Designing a Minibinder Against Tautomerase

The target is a tautomerase with the sequence: MPLIHVNQPTGQTTEQKAAIVRELTEAYVRATGGKPESVWVTIEETAKDNWGIAGETLTARAAKAAK

The starting binder is: MSRAERLAYRMRLMEAIAEAILRLIRSGAMPADYGSVTVYDDITPFRLRPVMPRESDGVDEAEAFQEMMDQMMAQAREQIRRAAQ

The predicted pose of the binder on its target:
């Protein structure tokens, strides 16, 4: 039973997350011929304070870009 | 399943998932530069990450991801070709 795990920063709407689940499920089924009901998609959202790049959080990075 | 068949299956699945990711990035549903999509498939598990953009380059992040996937697909096609000899 396939699992598709998405890890991304927070900020997406309910509708956007529904699109993620749908698009990934459809792509998997189309490529493999598998059953849609067998496909699990999970979305792990990480707060921007908890995601660091090059020693900076995404929160700090966004504050710089807003200037 | 032969080595060539497994590579072809992997290429087909990775391409389909990458195309879905690209559509999601372009619509704004997924971020282009942070995150990952991991596929736990029984035959060929894999993980795709957006390409880390260089902030000063002006490069479209979705275009960078597309170029990375194109390079990976070209390499996979060459491996399939060699395995079929």
């Amino acid at each position: 039973m396939p699992l598709i795990h998405v890890n991304q920063p927070t900020g997406q709407t309910t509708e956007q997350k529904a699109a993620i689940v749908r698009e990934l499920t459809e792509a998997y089924v189309r490529a493999t011929g598998g059953k849609p009901e067998s496909v699990w998609v999970t979305i792990e959202e990480t707060a921007k304070d908890n995601w660091g790049i090059a020693g900076e959080t995404l929160t700090a990075r966004a504050a710089k870009a807003a200037k | 399943m032969s080595r060539a068949e497994r590579l072809a299956y992997r290429m087909r699945l990775m391409e389909a998932i990458a195309e879905a990711i690209l559509r999601l990035i372009r619509s704004g549903a997924m971020p282009a530069d942070y995150g990952s999509v991991t596929v736990y498939d029984d035959i060929t598990p894999f993980r795709l990450r957006p390409v880390m953009p260089r902030e000063s380059d002006g490069v479209d992040e979705a275009e960078a991801f597309q170029e990375m996937m194109d390079q990976m697909m070209a390499q996979a096609r060459e491996q399939i070709r060699r395995a079929a000899q």

All structures and outcomes here are computed predictions, and none is an experimental measurement.

Mutant 1. Changing binder Asp41 to Thr, Asp42 to Asn and Met52 to Glu is predicted to be harmful. Asp41 rests against target Tyr28 and hydrogen-bonds to it, whereas Thr only grazes it. Asn42 gives up a faint contact with target Met1, and position 52 has no lasting contact either way. A carboxylate is a good acceptor for a tyrosine hydroxyl, so the lost bond is a plausible cause.

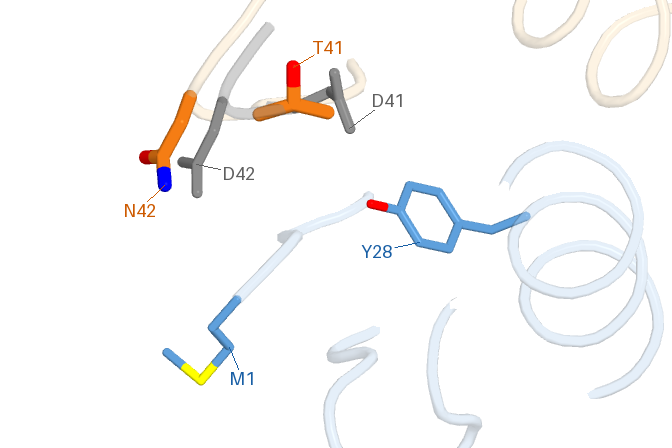
Binder Asp41 to Thr and Asp42 to Asn, with old side chains in gray, new ones in orange, and target Met1 and Tyr28 in blue. These views use one predicted model apiece and draw its polar contacts as dashes; some don't hold up in repeat predictions, and the text doesn't count them.

Mutant 2. The binder substitutions Tyr9 to Arg, Leu13 to Ile, Ser36 to Ala and Thr38 to Glu rank about level with the start, which remains the running best. Ile13 keeps leucine's contacts with target Tyr28, Ala31 and Thr32, while Arg9 only brushes that patch. Binder positions 36 and 38 still pair with target Asn7 and His5 through backbone hydrogen bonds, which may explain why these side chains can change.

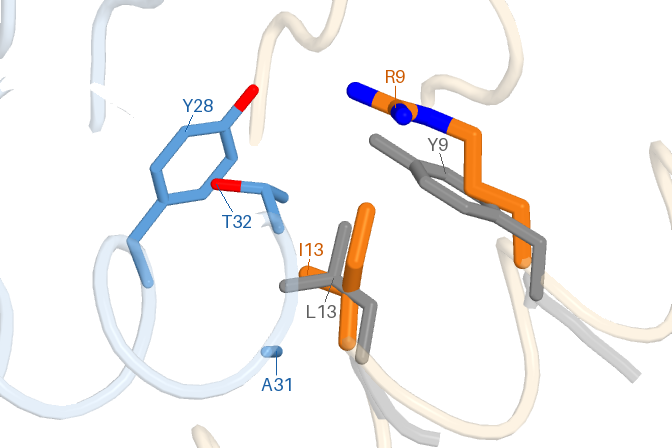
Binder Leu13 to Ile and Tyr9 to Arg, beside target Tyr28, Ala31 and Thr32.

Mutant 3. Together, binder Tyr34 to Asp, Thr38 to Glu and Arg54 to Pro are predicted to be harmless. Tyr34 reaches from a loop to target Pro9, Trp51, Ile53 and Leu58, and the shorter Asp loses only Ile53. The aromatic ring therefore seems dispensable. Glu38 preserves the strand pairing, and position 54 stays off the interface.

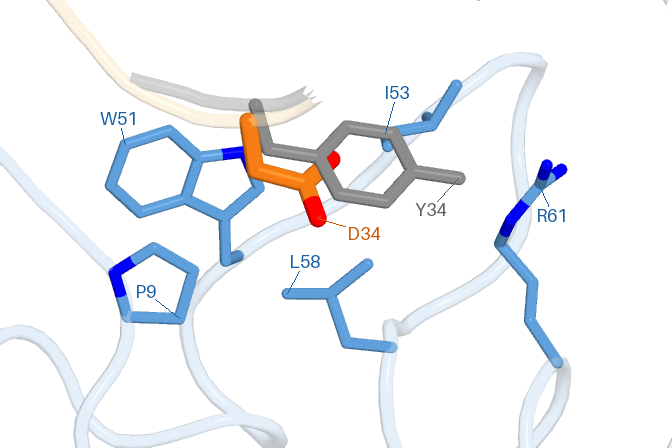
Binder Tyr34 to Asp, with target Pro9, Trp51, Ile53 and Leu58.

Mutant 4. With Ala20 to Glu, Val39 to Phe, Tyr40 to His and Glu55 to Ala, the binder ranks lower. Glu20, on the first helix, forms a salt bridge with target Arg30 but brings its negative charge close to target Glu23. On the strand, Phe39 extends to target Pro2, and His40 keeps only the backbone bond to target Leu3. Binder Asp41 also lets go of target Tyr28, so either repulsion or a disturbed strand end could be responsible.

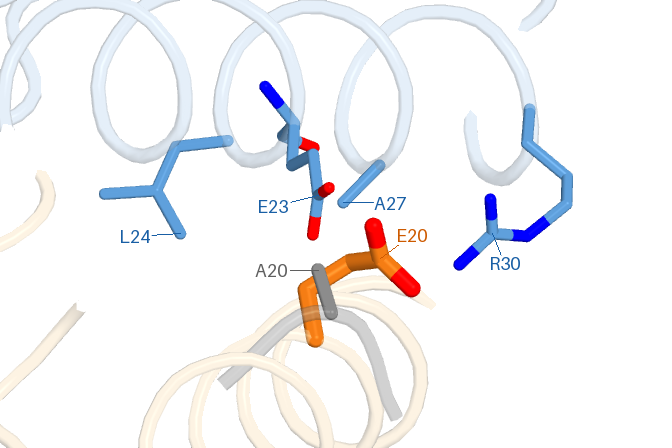
Binder Ala20 to Glu, near target Glu23, Ala27 and Arg30.

Mutant 5. Binder Tyr9 to Arg, Asp33 to Ser and Thr38 to Glu are expected neither to help nor to hurt. Arg9 meets target Thr32 more loosely than tyrosine does, position 33 has no settled partner, and Glu38 retains the backbone bond to target His5. Binder Ser36 gains a hydrogen bond to target Asn7 while binder Arg12 loses its bond to target Ala31, perhaps an even trade.

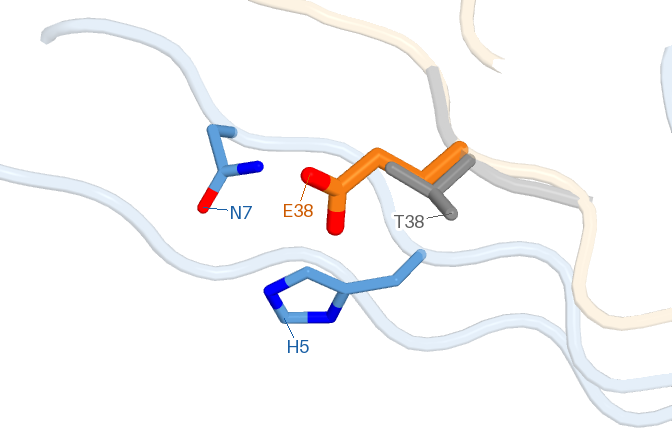
Binder Thr38 to Glu, alongside target His5 and Asn7.

Mutant 6. A design carrying Ala16 to Leu, Ala29 to Leu and Asp41 to Ile is expected to be a much weaker binder. The original residues touch target Ala27, Gln16 and Tyr28, respectively, but the mutant cannot be placed reliably, so its contacts are unknown. The isoleucine side chain cannot hydrogen-bond, and leucine may crowd the helix at position 16, though neither effect is isolated.

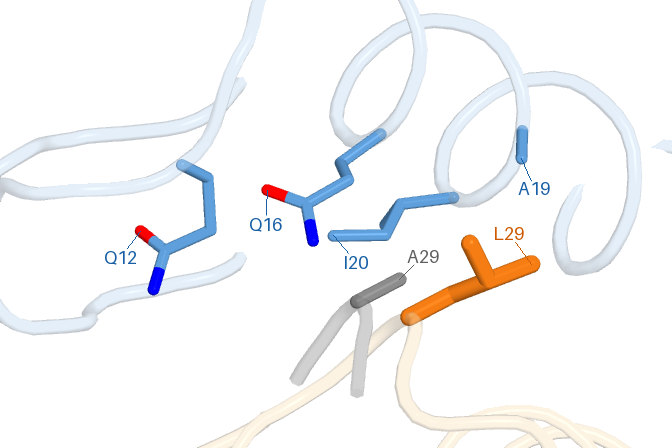
Binder Ala29 to Leu, with target Gln12, Gln16, Ala19 and Ile20.

Mutant 7. Changing binder Ile17 to Tyr, Ala20 to Tyr and Tyr34 to Gln is expected to hurt. The new rings cover more of the target helix, with Tyr17 settling against target Leu24, Ala27 and Tyr28. However, Gln34 loses target Trp51 and Ile53, and binder Val39 and Asp41 both leave target Tyr28. The added bulk may displace more useful contacts than it creates.

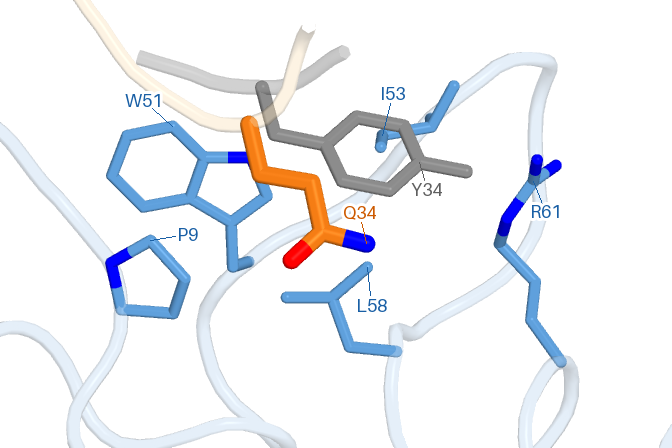
Binder Tyr34 to Gln, shown with target Pro9, Trp51, Ile53 and Leu58.

Mutant 8. The combination of binder Arg23 to Tyr, Leu24 to His, Met30 to Leu and Asp33 to Glu ranks far lower. The salt bridge from Arg23 to target Glu23 disappears. His24 puts a polar ring against nonpolar target Ala19 and Ile20, and Leu30 contacts target Gln8 where methionine covered Ile20. Position 33 remains uninvolved. Poorer hydrophobic cover of target Ile20 is one reasonable explanation.

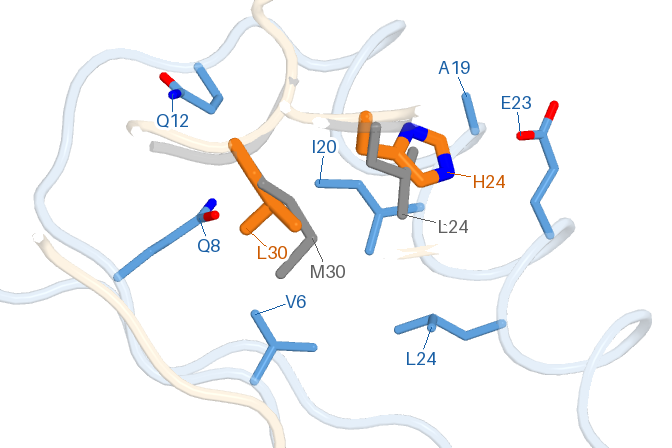
Binder Leu24 to His and Met30 to Leu, near target Gln8, Ala19, Ile20 and Glu23.

Mutant 9. Binder Tyr9 to Phe, Ala20 to Phe, Asp41 to Tyr and Glu55 to Phe are predicted to be very harmful as a set. No dependable arrangement of the complex emerges. Before the change, Ala20 lies against target Glu23 and Asp41 bonds to target Tyr28. Both positions are also altered in earlier lower-ranking mutants, making them the likeliest suspects.

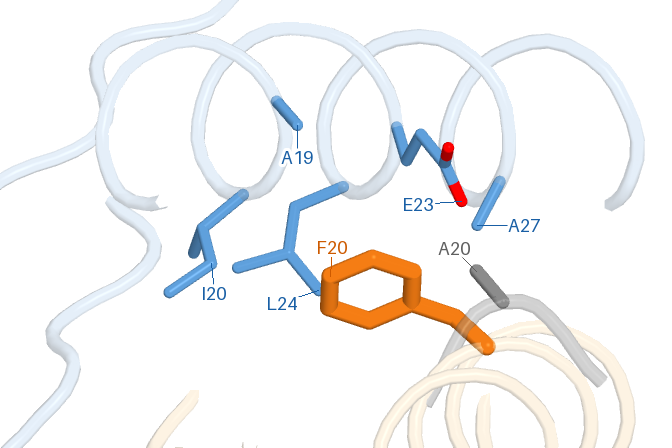
Binder Ala20 to Phe, with target Glu23, Leu24 and Ala27.

Mutant 10. Taking binder Ala20 to Lys, Pro31 to Arg, Val39 to Trp and Tyr40 to Trp is expected to give a weaker binder. Lys20 forms salt bridges with target Glu23 and Glu26 but approaches the like charge of target Arg30, and Arg31 loosens the contact with target Gln8. Trp40 preserves the contacts with target Leu3. Trp39 reaches target Pro2 while binder Asp41 loses target Tyr28, as in mutant 4, suggesting that a large ring at 39 disturbs the nearby loop.

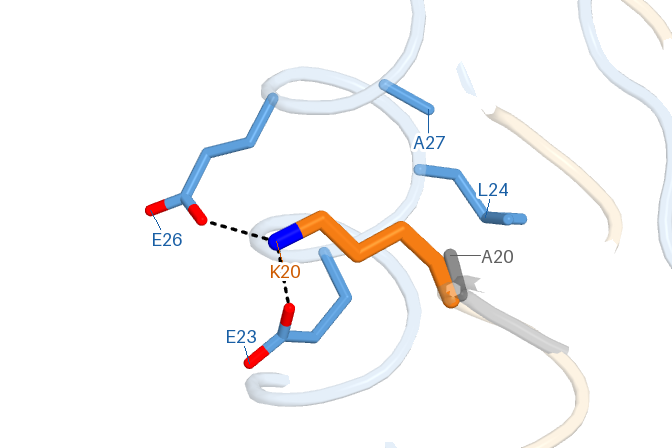
Binder Ala20 to Lys, beside target Glu23, Glu26 and Ala27.

Mutant 11. With Tyr9 to Arg, Leu13 to Ile, Thr38 to Glu and Pro50 to Phe, the binder ranks higher and becomes the running best, carrying all four forward. Arg9 keeps the contact with target Thr32 and adds a hydrogen bond to target Tyr28, Ile13 touches both, and Glu38 stays paired with target His5. Binder Ala29 and Pro31 also engage target Gln12. Phe50 has no lasting target contact, yet the other three substitutions bring no gain in mutant 2, so none can take sole credit.

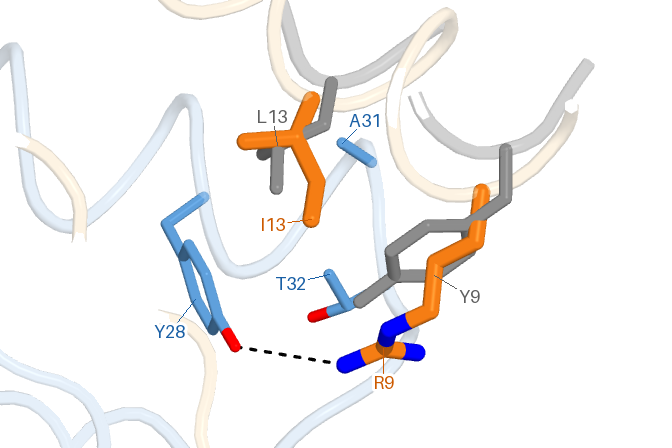
Binder Leu13 to Ile and Tyr9 to Arg, with target Tyr28, Ala31 and Thr32.

Mutant 12. Adding binder Ala29 to Phe, Ser36 to Ala and Tyr40 to Arg is predicted to be harmless, and the running best is unchanged. Phe29 still touches target Gln16 and gains Ala19, but loses the backbone bond to target Gln12. Arg40 no longer leans on target Leu3. Positions 36 and 40 both keep their strand pairing, which appears to matter more.

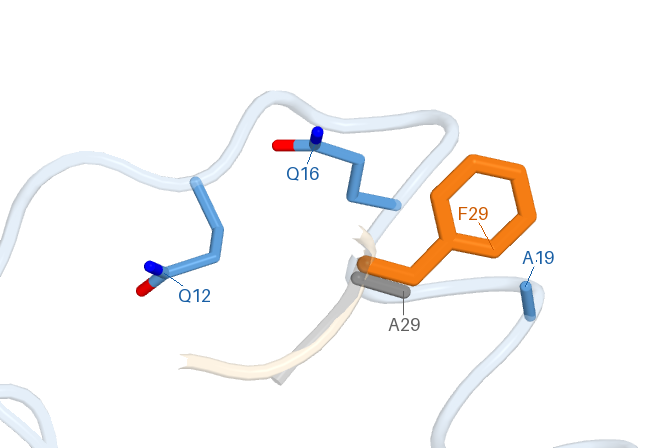
Binder Ala29 to Phe, near target Gln12, Gln16 and Ala19.

Mutant 13. Binder Ala4 to Leu, Ala8 to Gln and Arg54 to Pro are together predicted to be helpful, and all three join the running best. None of these positions holds a target contact before or after, so contacts do not explain the gain. Positions 4 and 8 lie in the first helix and 54 in a loop, where an effect on the binder's own fold is possible. Pro54 also appears in mutant 3, which shows no gain.

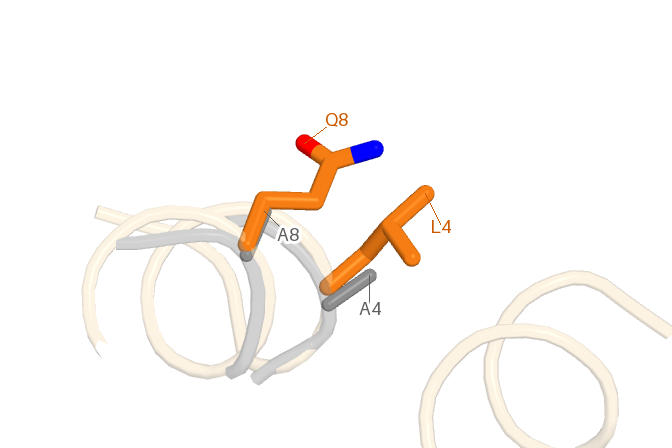
Binder Ala4 to Leu and Ala8 to Gln, with no target residue near enough to draw.

Mutant 14. A binder with Ile17 to Ala, Arg23 to Glu and Tyr34 to Met ranks about the same and is not kept. Ala17 withdraws from target Leu24 and Tyr28, and position 23 loses its salt bridge to target Glu23, along with its proximity to the like-charged target Arg30. Flexible, nonpolar Met34 keeps all of tyrosine's partners. Losing that salt bridge thus seems insufficient to explain mutant 8.

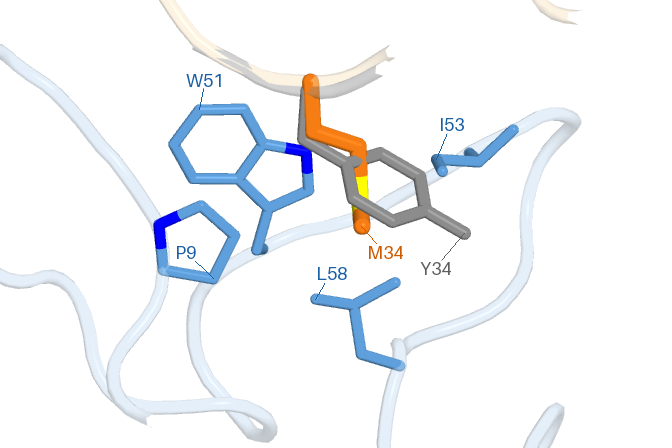
Binder Tyr34 to Met, beside target Pro9, Trp51, Ile53 and Leu58.

Mutant 15. Changing binder Ile13 to Lys, Ile21 to Leu, Ala29 to Ser and Tyr40 to Leu is expected to make little difference, so the running best stands. Lys13 still lies against target Tyr28 and Thr32, presumably through its hydrocarbon stem, and Leu21 meets target Leu24 more fully. Leu40 holds target Leu3, while Ser29 loses the bond to target Gln12. New hydrogen bonds from binder Tyr34 to the backbone of target Thr46 and Lys48 may offset those lost by binder Arg9 and Arg12.

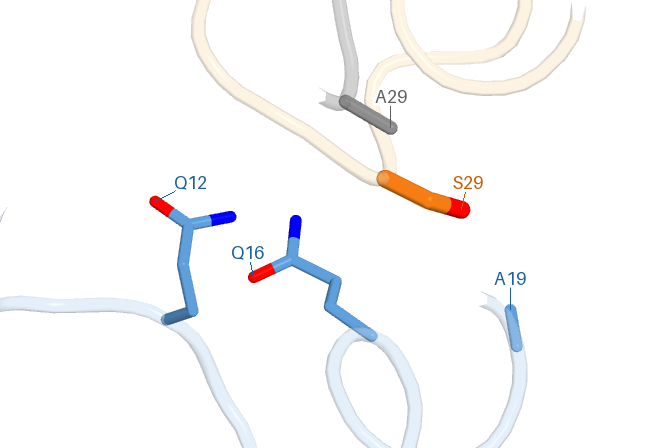
Binder Ala29 to Ser, with target Gln12, Gln16 and Ala19.

Mutant 16. The binder substitutions Arg12 to Gly, Ala20 to Leu, Tyr34 to Asn and Ser36 to Leu are expected to hurt greatly. Gly12 loses the hydrogen bond to the backbone of target Ala31 and may destabilize the helix. Asn34 drops target Pro9 and Leu58, though Leu36 stays paired with target Asn7. Leu20 reaches target Leu24, while the binder's own Leu24 leaves target Ala19 and Ile20, as if the larger side chain wedged the helices apart.

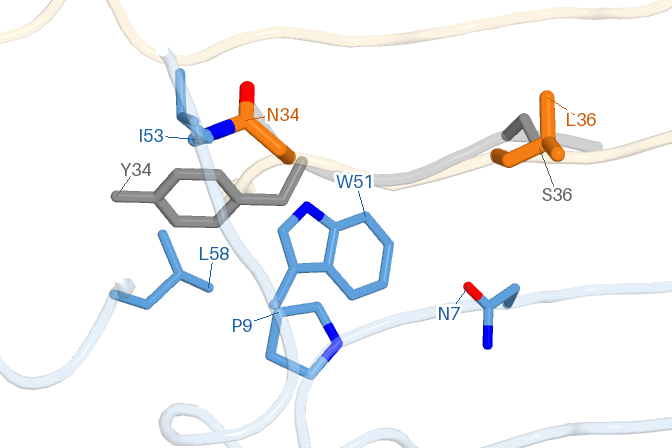
Binder Tyr34 to Asn and Ser36 to Leu, near target Asn7, Pro9, Trp51, Ile53 and Leu58.

The best design overall is mutant 13, which ranks far higher than the start. It carries Ala4 to Leu, Ala8 to Gln, Tyr9 to Arg, Leu13 to Ile, Thr38 to Glu, Pro50 to Phe and Arg54 to Pro.

Its sequence is: MSRLERLQRRMRIMEAIAEAILRLIRSGAMPADYGSVEVYDDITPFRLRFVMPPESDGVDEAEAFQEMMDQMMAQAREQIRRAAQ

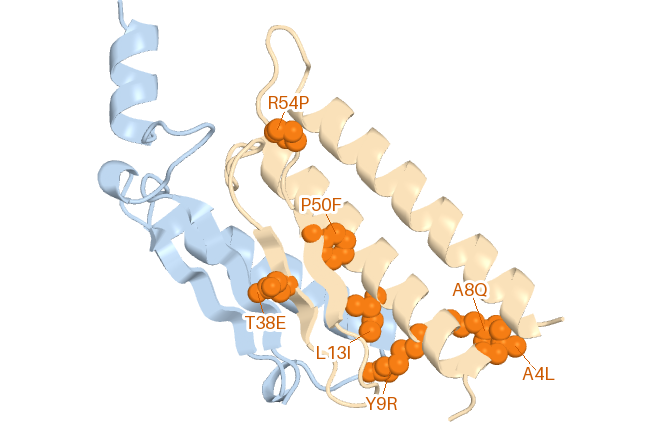
The final complex, with the target in pale blue, the binder in pale orange and side chains that differ from the start as orange spheres.

Against this target, the predictions favor a binder that pairs a strand with the target's strand and lays a helix along its helix, although every preference is inferred from grouped substitutions. Binder positions 36, 38 and 40 bond through the backbone to target Asn7, His5 and Leu3, and each accepts more than one side chain. Around target Tyr28, the favored binder residues are Asp41 as a hydrogen-bond partner, a compact Val39, Arg9 and a side chain with nonpolar surface at 13. Small alanines at binder 16 and 20 appear to let the helices approach, while hydrophobic Leu24 and Met30 cover target Ile20. Binder position 34 meets target Pro9, Trp51 and Leu58 as Tyr, Met or even Asp.

The predictions disfavor designs that enlarge binder Ala20, whatever the new residue's charge, replace Asp41, put a large ring at 39 or weaken the nonpolar cover of target Ile20.